The target, a bacterial VOC domain-containing protein, had this sequence: MSKKFHLAISVIDIEQSVEEYNERLGQPADVVAPGEYALWRTKELNFSIRKTAPGEGGRLRHLGWEDSEAKFFTCDKDCNGILWEEFSASQQAAEIKSAWPETDYKPGKNKDRKSKKNKQDEPPQEPVS

The starting binder, a nanobody, had this one: EVQLVESGGGVVQPGGSLRLSCAASGFTFSLSQMYWYRQAAGIERELIATINFDGETKYVDSVKGRFTISRDNSENTMYLQMNSLRAEDTGLYYCAYVEGDPGDILYWGQGTLVTVSS

A model of the two together, with the target as the first chain:
């Protein structure tokens, strides 16, 4: 119940891809390391992109699970040679900070545990499709 | 640039002890998950111990109770204390670091040789 499916792909152009995936996923990326990496965390999905060489975009890098109960990053390969990873949101955030120290990403509320206390709401001004 | 440099290997008799070190640079060590692997001749590398950024540890059964992984974040150094060494512990010992999701790369040091012989 506390798991998100993790999907990681390679892309040629991070900024162009961020624009497209913000629209397809209906939310802005949770973190962008310019020219290098971006991550979206929806309710069900942990989706990341990483910069790669021209001609090598659009490929699967790995699959996995974001699991709030994981204490360690782990990985293994399945029978098709696909890498599977398991990690917590905190571990992924630490890895991102380690790789790009100038980023300021925290996973936020890992879940919606009745944390809506008092919303003086000004909804974001995002167009709805 | 990620660099990992192991040291502390040597020749020791069965039942003896060694302490390995892994000096790390090129990433934020205190936020990393670190690993010790070993490789005996003719065998694939084997993960033997892991330490996460919170300092929690885990071990494979063959070394549990004999080996202790630790870290010193102020010195960017990871350690492996090896006690009660056996002939089957002979091999090349590597420290390792993985970037996890941001990367697909497992970084290795050059290794330090441990020989347990009578």
């Amino acid at each position: 119940m506390s798991k998100k499916f993790h999907l990681a792909i390679s892309v040629i152009d991070i900024e162009q891809s961020v624009e497209e995936y913000n629209e397809r996923l209906g939310q802005p990326a949770d973190v962008v390391a310019p020219g290098e990496y971006a991550l979206w965390r929806t309710k069900e999905l942990n989706f990341s992109i990483r910069k790669t060489a021209p001609g090598e975009g659009g490929r699967l890098r790995h699959l996995g699970w974001e699991d709030s109960e994981a204490k360690f990053f782990t990985c293994d390969k399945d029978c098709n040679g696909i890498l599977w990873e398991e990690f917590s949101a905190s571990q992924q955030a630490a890895e991102i900070k380690s790789a790009w120290p100038e980023t300021d990403y925290k996973p936020g509320k890992n879940k919606d545990r009745k944390s809506k206390k008092n919303k003086q709401d000004e909804p974001p001004q995002e167009p709805v499709s | 640039e990620v660099q990992l440099v192991e040291s502390g290997g040597g020749v020791v008799q069965p039942g003896g002890s060694l302490r390995l070190s892994c000096a790390a640079s090129g990433f934020t060590f205190s936020l990393s998950q670190m690993y010790w692997y070993r490789q005996a001749a003719g065998i694939e590398r084997e993960l033997i111990a892991t330490i996460n950024f919170d300092g929690e540890t885990k071990y494979v059964d063959s070394v549990k109770g004999r080996f202790t992984i630790s870290r010193d974040n102020s010195e960017n150094t990871m350690y492996l204390q090896m006690n009660s060494l056996r002939a089957e512990d002979t091999g090349l010992y590597y420290c390792a670091y993985v970037e996890g999701d941001p990367g697909d790369i497992l970084y290795w040091g050059q290794g330090t040789l441990v020989t347990v012989s009578s």

The site combined a helix from Ser90 to Ala99, a loop presenting Phe72 and Phe73, and strands bearing polar residues such as His6, Arg50, Arg61 and His62. The binder's CDR1 and CDR2 covered the helix and the aromatic loop, while CDR3 reached the strands. Numbering here is sequential along each chain, not by an antibody scheme. All structures and binding effects were computed, and none was measured. Each variant was built on and compared with the baseline, the best design up to that point.

The first variant, p.Asp101His, was predicted to bind far worse. In CDR3, Asp101 had hydrogen-bonded to the target's His6, Tyr37, Ser48, His62 and Gln92. With histidine, the binder could not be placed reliably. A compact carboxylate probably suited this cluster of hydrogen-bond donors in a way that a larger, mostly neutral ring could not.

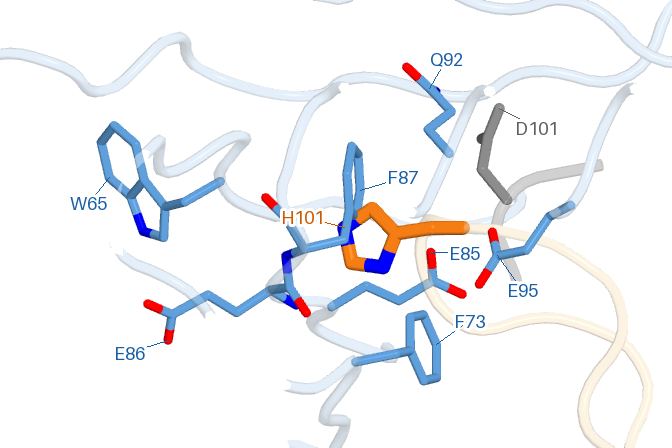
The p.Asp101His variant is overlaid on the baseline pose, with the old side chain gray, the new one orange, and target residues including Glu85, Gln92 and Glu95 blue. These views use one predicted model apiece and draw its polar contacts as dashes; only those that persist from model to model count as bonds in the text.

The pair p.Glu56Asp + p.Asp101Met underperformed greatly in silico. One edit shortened a CDR2 side chain that had rested on the target's Phe72, and the other removed the carboxylate from that same polar network. No dependable complex emerged. Methionine's poor hydrogen bonding was a plausible cause, though the two edits were not separated.

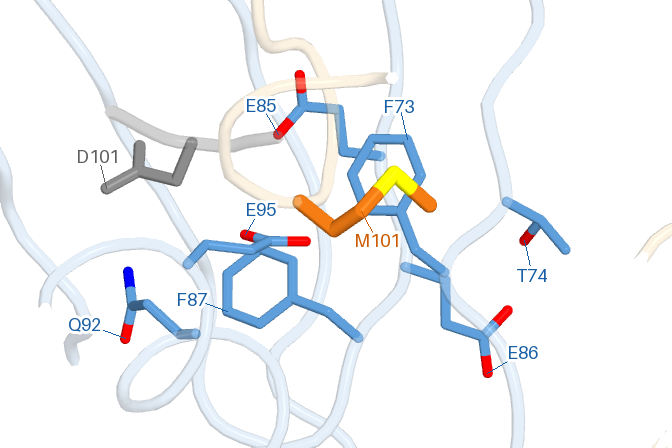
The p.Asp101Met edit is overlaid on the baseline pose near target Phe73, Glu85, Gln92 and Glu95.

Further along CDR3, p.Gly103Tyr was predicted to impair binding. Glycine had only grazed the target's Arg50, Arg61, His62 and Glu85, and the tyrosine variant's position was uncertain. The loop may have needed glycine's small size or its backbone freedom here.

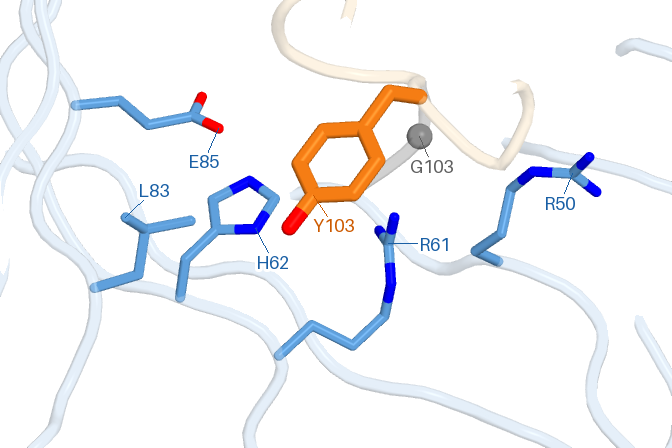
The p.Gly103Tyr edit is shown with target Arg50, Arg61, His62 and Glu85.

In CDR2, p.Glu56Arg was predicted to bind worse. Glutamate had lain against the target's Phe72, and arginine left no trustworthy arrangement to inspect. Placing a positive charge near the target's Lys71 may have contributed.

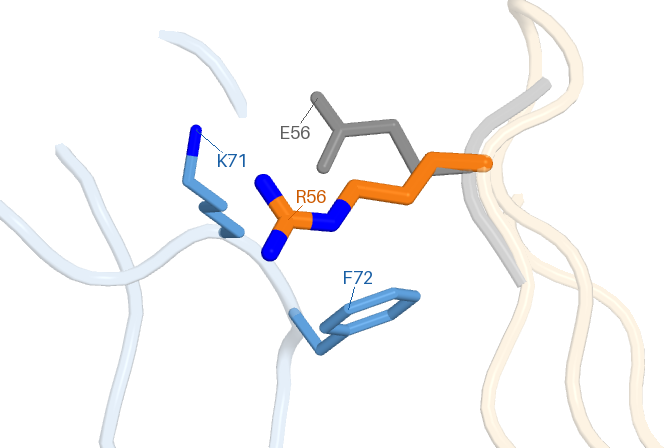
The p.Glu56Arg variant is overlaid on the baseline pose beside target Lys71 and Phe72.

Also in CDR2, p.Phe53Leu was predicted to improve binding. Phenylalanine had packed against Gln91 and Ala94 of the target helix, whereas the smaller leucine only brushed them. Lighter contact did not itself explain the gain. This variant became the baseline.

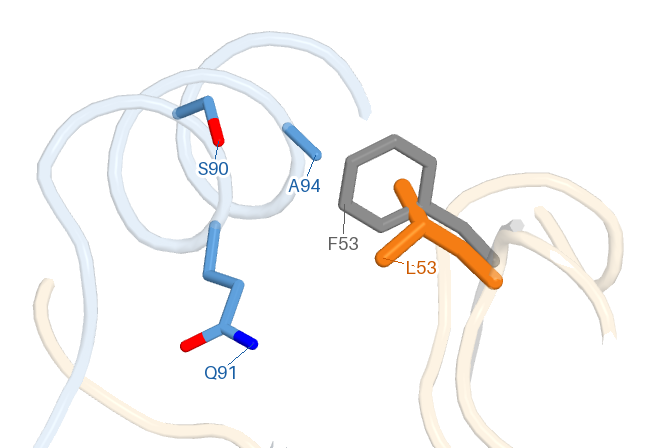
The p.Phe53Leu edit is shown with target Ser90, Gln91 and Ala94.

The variant p.Thr28Ser + p.Tyr97Trp underperformed in silico. In CDR1, serine kept threonine's packing and backbone hydrogen bond with the target's Ser98. In CDR3, Tyr97 had hydrogen-bonded to the target's Glu95, which tryptophan hardly reached, and the binder shifted on the site. Exchanging a hydroxyl-bearing ring for a bulkier one looked the likelier cause, but neither edit was tested alone.

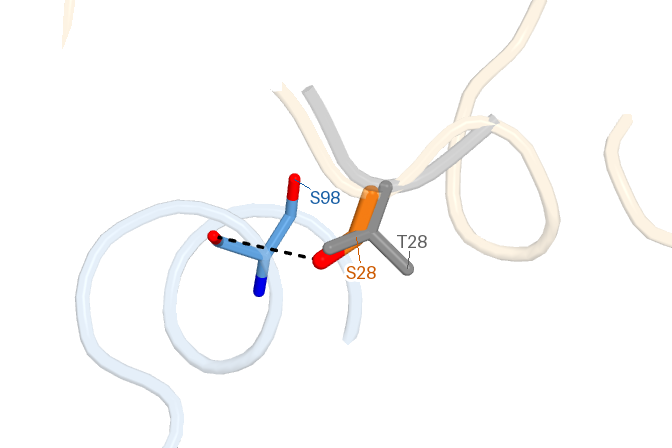
The p.Thr28Ser edit is shown beside target Ser98.

Next, p.Gln33Glu + p.Val98Tyr was predicted to impair binding severely. Gln33 in CDR1 had packed against the target's Phe72 and Phe73 and hydrogen-bonded to the Phe73 backbone, while Val98 in CDR3 had also leaned on Phe73. The variant had no reliable placement. Glutamate introduced charge and removed a hydrogen-bond donor, tyrosine added bulk, and this comparison could not apportion the loss.

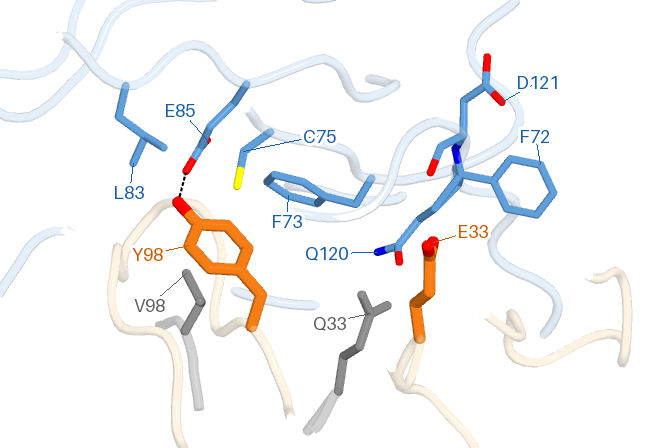
The p.Gln33Glu + p.Val98Tyr edits are shown with target Phe72, Phe73, Cys75 and Glu85.

The single edit p.Glu56Ala was predicted to bind much worse. It removed most of the side chain that had covered the target's Phe72, and the complex became uncertain. Because alanine fared worse than arginine had, side-chain length probably mattered here, beyond any effect of charge.

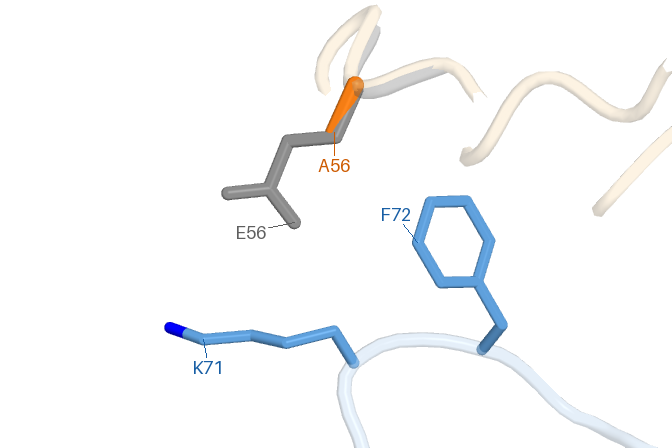
The p.Glu56Ala variant is overlaid on the baseline pose beside target Lys71 and Phe72.

Back in CDR3, p.Gly103Gln underperformed by a wide margin in silico. Glycine's glancing contacts with the target strands gave way to an unresolved binding mode. With both a flexible amide and an aromatic ring disfavored, this position seemed to have little tolerance for a sizable side chain.

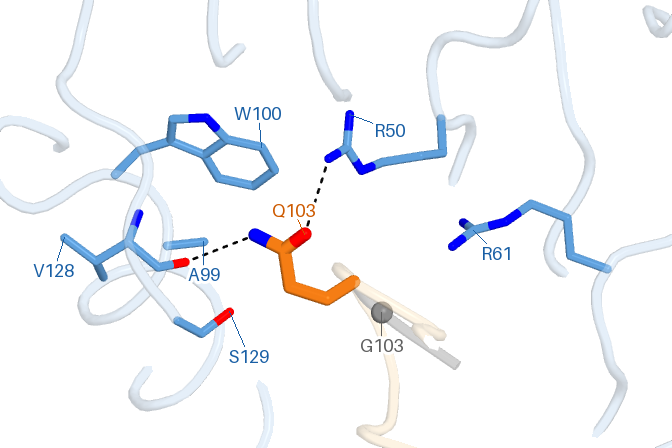
The p.Gly103Gln edit is shown with target Arg50, Arg61, Ala99 and Trp100.

The combination p.Gln33Trp + p.Pro102Met was predicted to bind far worse. Pro102 in CDR3 had nestled against the target's Tyr37, Glu95, Ile96 and Trp100, with backbone hydrogen bonds to Arg50 and Arg61. The new contacts could not be read with confidence. A long, flexible methionine might have unsettled that fit, or tryptophan might have crowded the aromatic loop where Gln33 had sat.

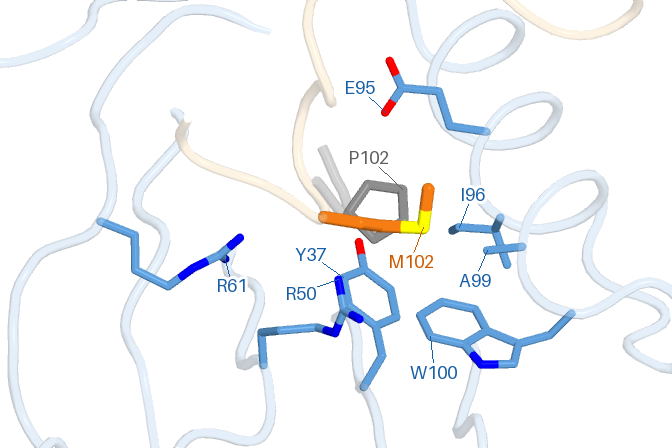
The p.Pro102Met edit is shown with target Tyr37, Glu95, Ile96 and Trp100.

In CDR2, p.Asn52Gln + p.Glu56Gln was predicted to impair binding sharply. Both original residues had contacted the target's Phe72, and Asn52 had also hydrogen-bonded to the Lys71 backbone. No convincing complex remained. Lengthening the amide could have misaligned that bond, although neutralizing Glu56 could also have been responsible.

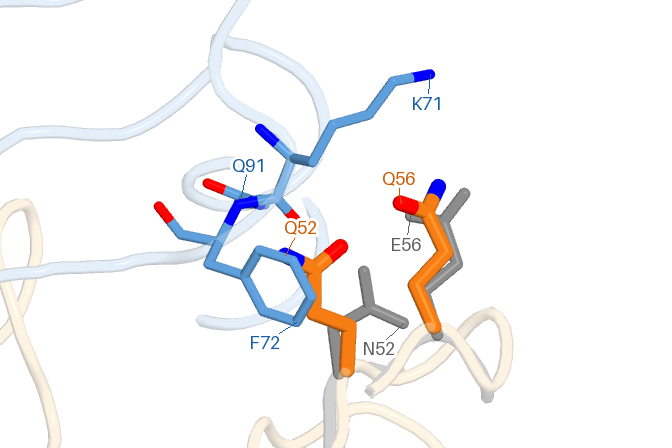
The p.Asn52Gln + p.Glu56Gln variant is overlaid on the baseline pose near target Lys71, Phe72 and Gln91.

The variant p.Leu53Phe + p.Val98Tyr outperformed the baseline in silico, and both edits were carried forward. The restored Phe53 lay against the target's Ser90, Gln91 and Ala94. Tyr98 kept valine's contact with the target's Phe73 and added a hydrogen bond to Glu85. Nearby, the binder's Asp101 traded a backbone hydrogen bond to Glu85 for bonds to Arg61 and Glu95, and its Tyr97 lost the bond to Glu95.

This design differed from the start only by Tyr98, so the gain over the start belonged to that edit. It also differed from the earlier Glu33 and Tyr98 variant only at position 33, which implicated glutamate in that loss.

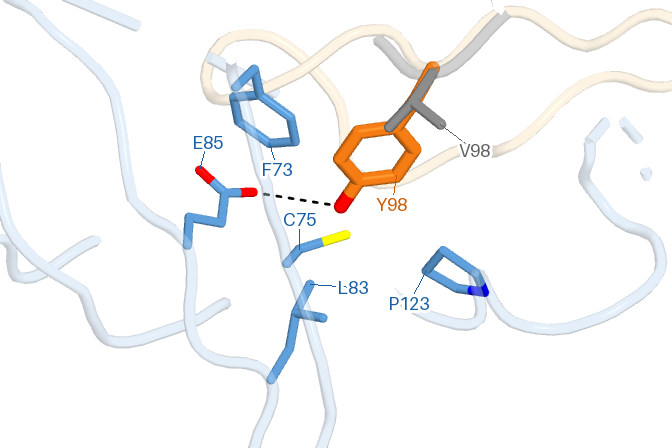
The p.Val98Tyr edit is shown with target Phe73, Cys75, Leu83 and Glu85, with the old binder overlaid on the new pose.

Then p.Pro102Val was predicted to bind better and became the baseline. In the preceding design, proline had contacted the target's Glu95, Ile96 and Trp100 and made a backbone hydrogen bond to Arg50. Valine preserved all of these and also reached Tyr37 and Ala99. Its short, branched side chain probably filled this largely hydrophobic patch more fully.

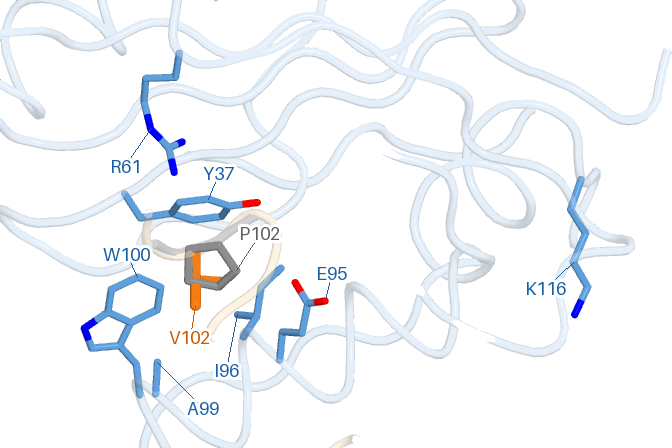
The p.Pro102Val edit is shown with target Tyr37, Ile96, Ala99 and Trp100.

Near the end of CDR3, p.Leu106Ile was predicted to improve binding and was retained. Neither residue touched the target consistently, but contacts changed elsewhere. The binder's Tyr98 gained packing against Cys75, and its Gly100 and Val102 gained backbone hydrogen bonds to Glu95. Meanwhile, its Glu56 lost contact with the target's Lys71, as did Val102 with Tyr37. Isoleucine's branching close to the backbone may have helped indirectly by adjusting the loop.

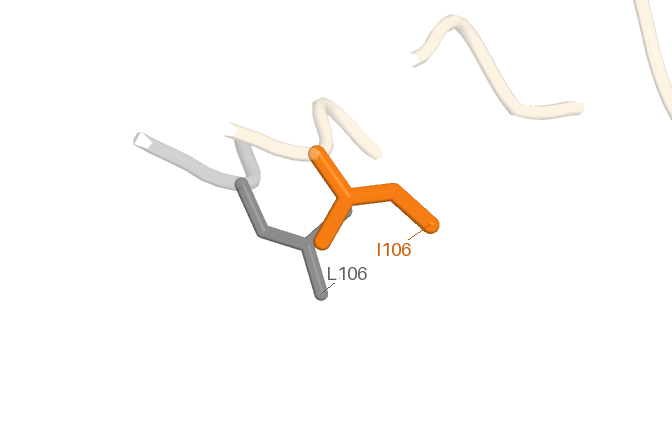
The p.Leu106Ile edit is shown with no target residue close enough to draw.

The edit p.Tyr98Ile was predicted to leave binding about unchanged, so the baseline kept tyrosine. That ring had rested on the target's Phe73 and Cys75, by now without its Glu85 hydrogen bond. Isoleucine only skimmed Phe73 and Glu95, while the binder's Asp101 regained a backbone bond to Glu85. Tyrosine's particular contacts therefore seemed dispensable, and they did not fully explain its earlier advantage over valine.

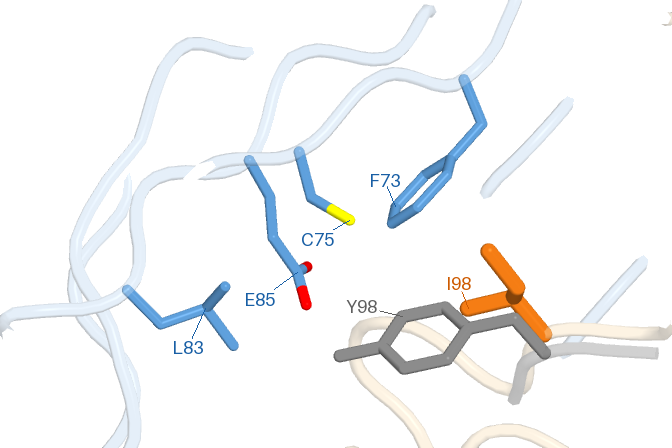
The p.Tyr98Ile edit is shown with target Phe73, Cys75, Leu83 and Glu85.

The best design overall carried p.Val98Tyr + p.Pro102Val + p.Leu106Ile. It was predicted to bind far better than the start, with a confidently modelled interface.

Its sequence was: EVQLVESGGGVVQPGGSLRLSCAASGFTFSLSQMYWYRQAAGIERELIATINFDGETKYVDSVKGRFTISRDNSENTMYLQMNSLRAEDTGLYYCAYYEGDVGDIIYWGQGTLVTVSS

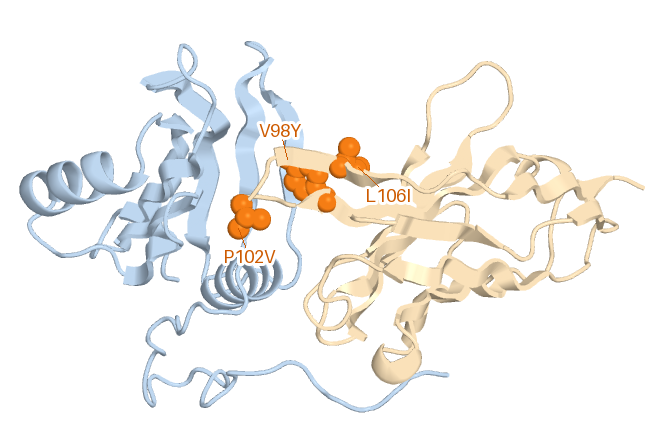
The whole final complex is shown with the target pale blue, the binder pale orange, and the side chains that differ from the start as orange spheres.

So what did this target want from a binder? In CDR3, the predictions favored aspartate at 101 for the polar cluster, compact hydrophobic valine at 102 against the target's Ile96 and Trp100, and glycine at 103. Tyrosine and isoleucine served about equally at 98, and isoleucine was preferred to leucine at 106. The binder's Asp104 formed a salt bridge with the target's Arg61, though it was never varied.

Around the target's Phe72 and Phe73, the predictions favored keeping the amides of binder Gln33 and Asn52 and the long acidic Glu56. The binder's Thr28, Leu31 and Phe53 covered the helix, with leucine preferred at 53 in the one direct comparison. The edits to avoid, as predicted, were those that removed the Asp101 carboxylate, added bulk at 103, put an acid at 33, or truncated Glu56 or reversed its charge.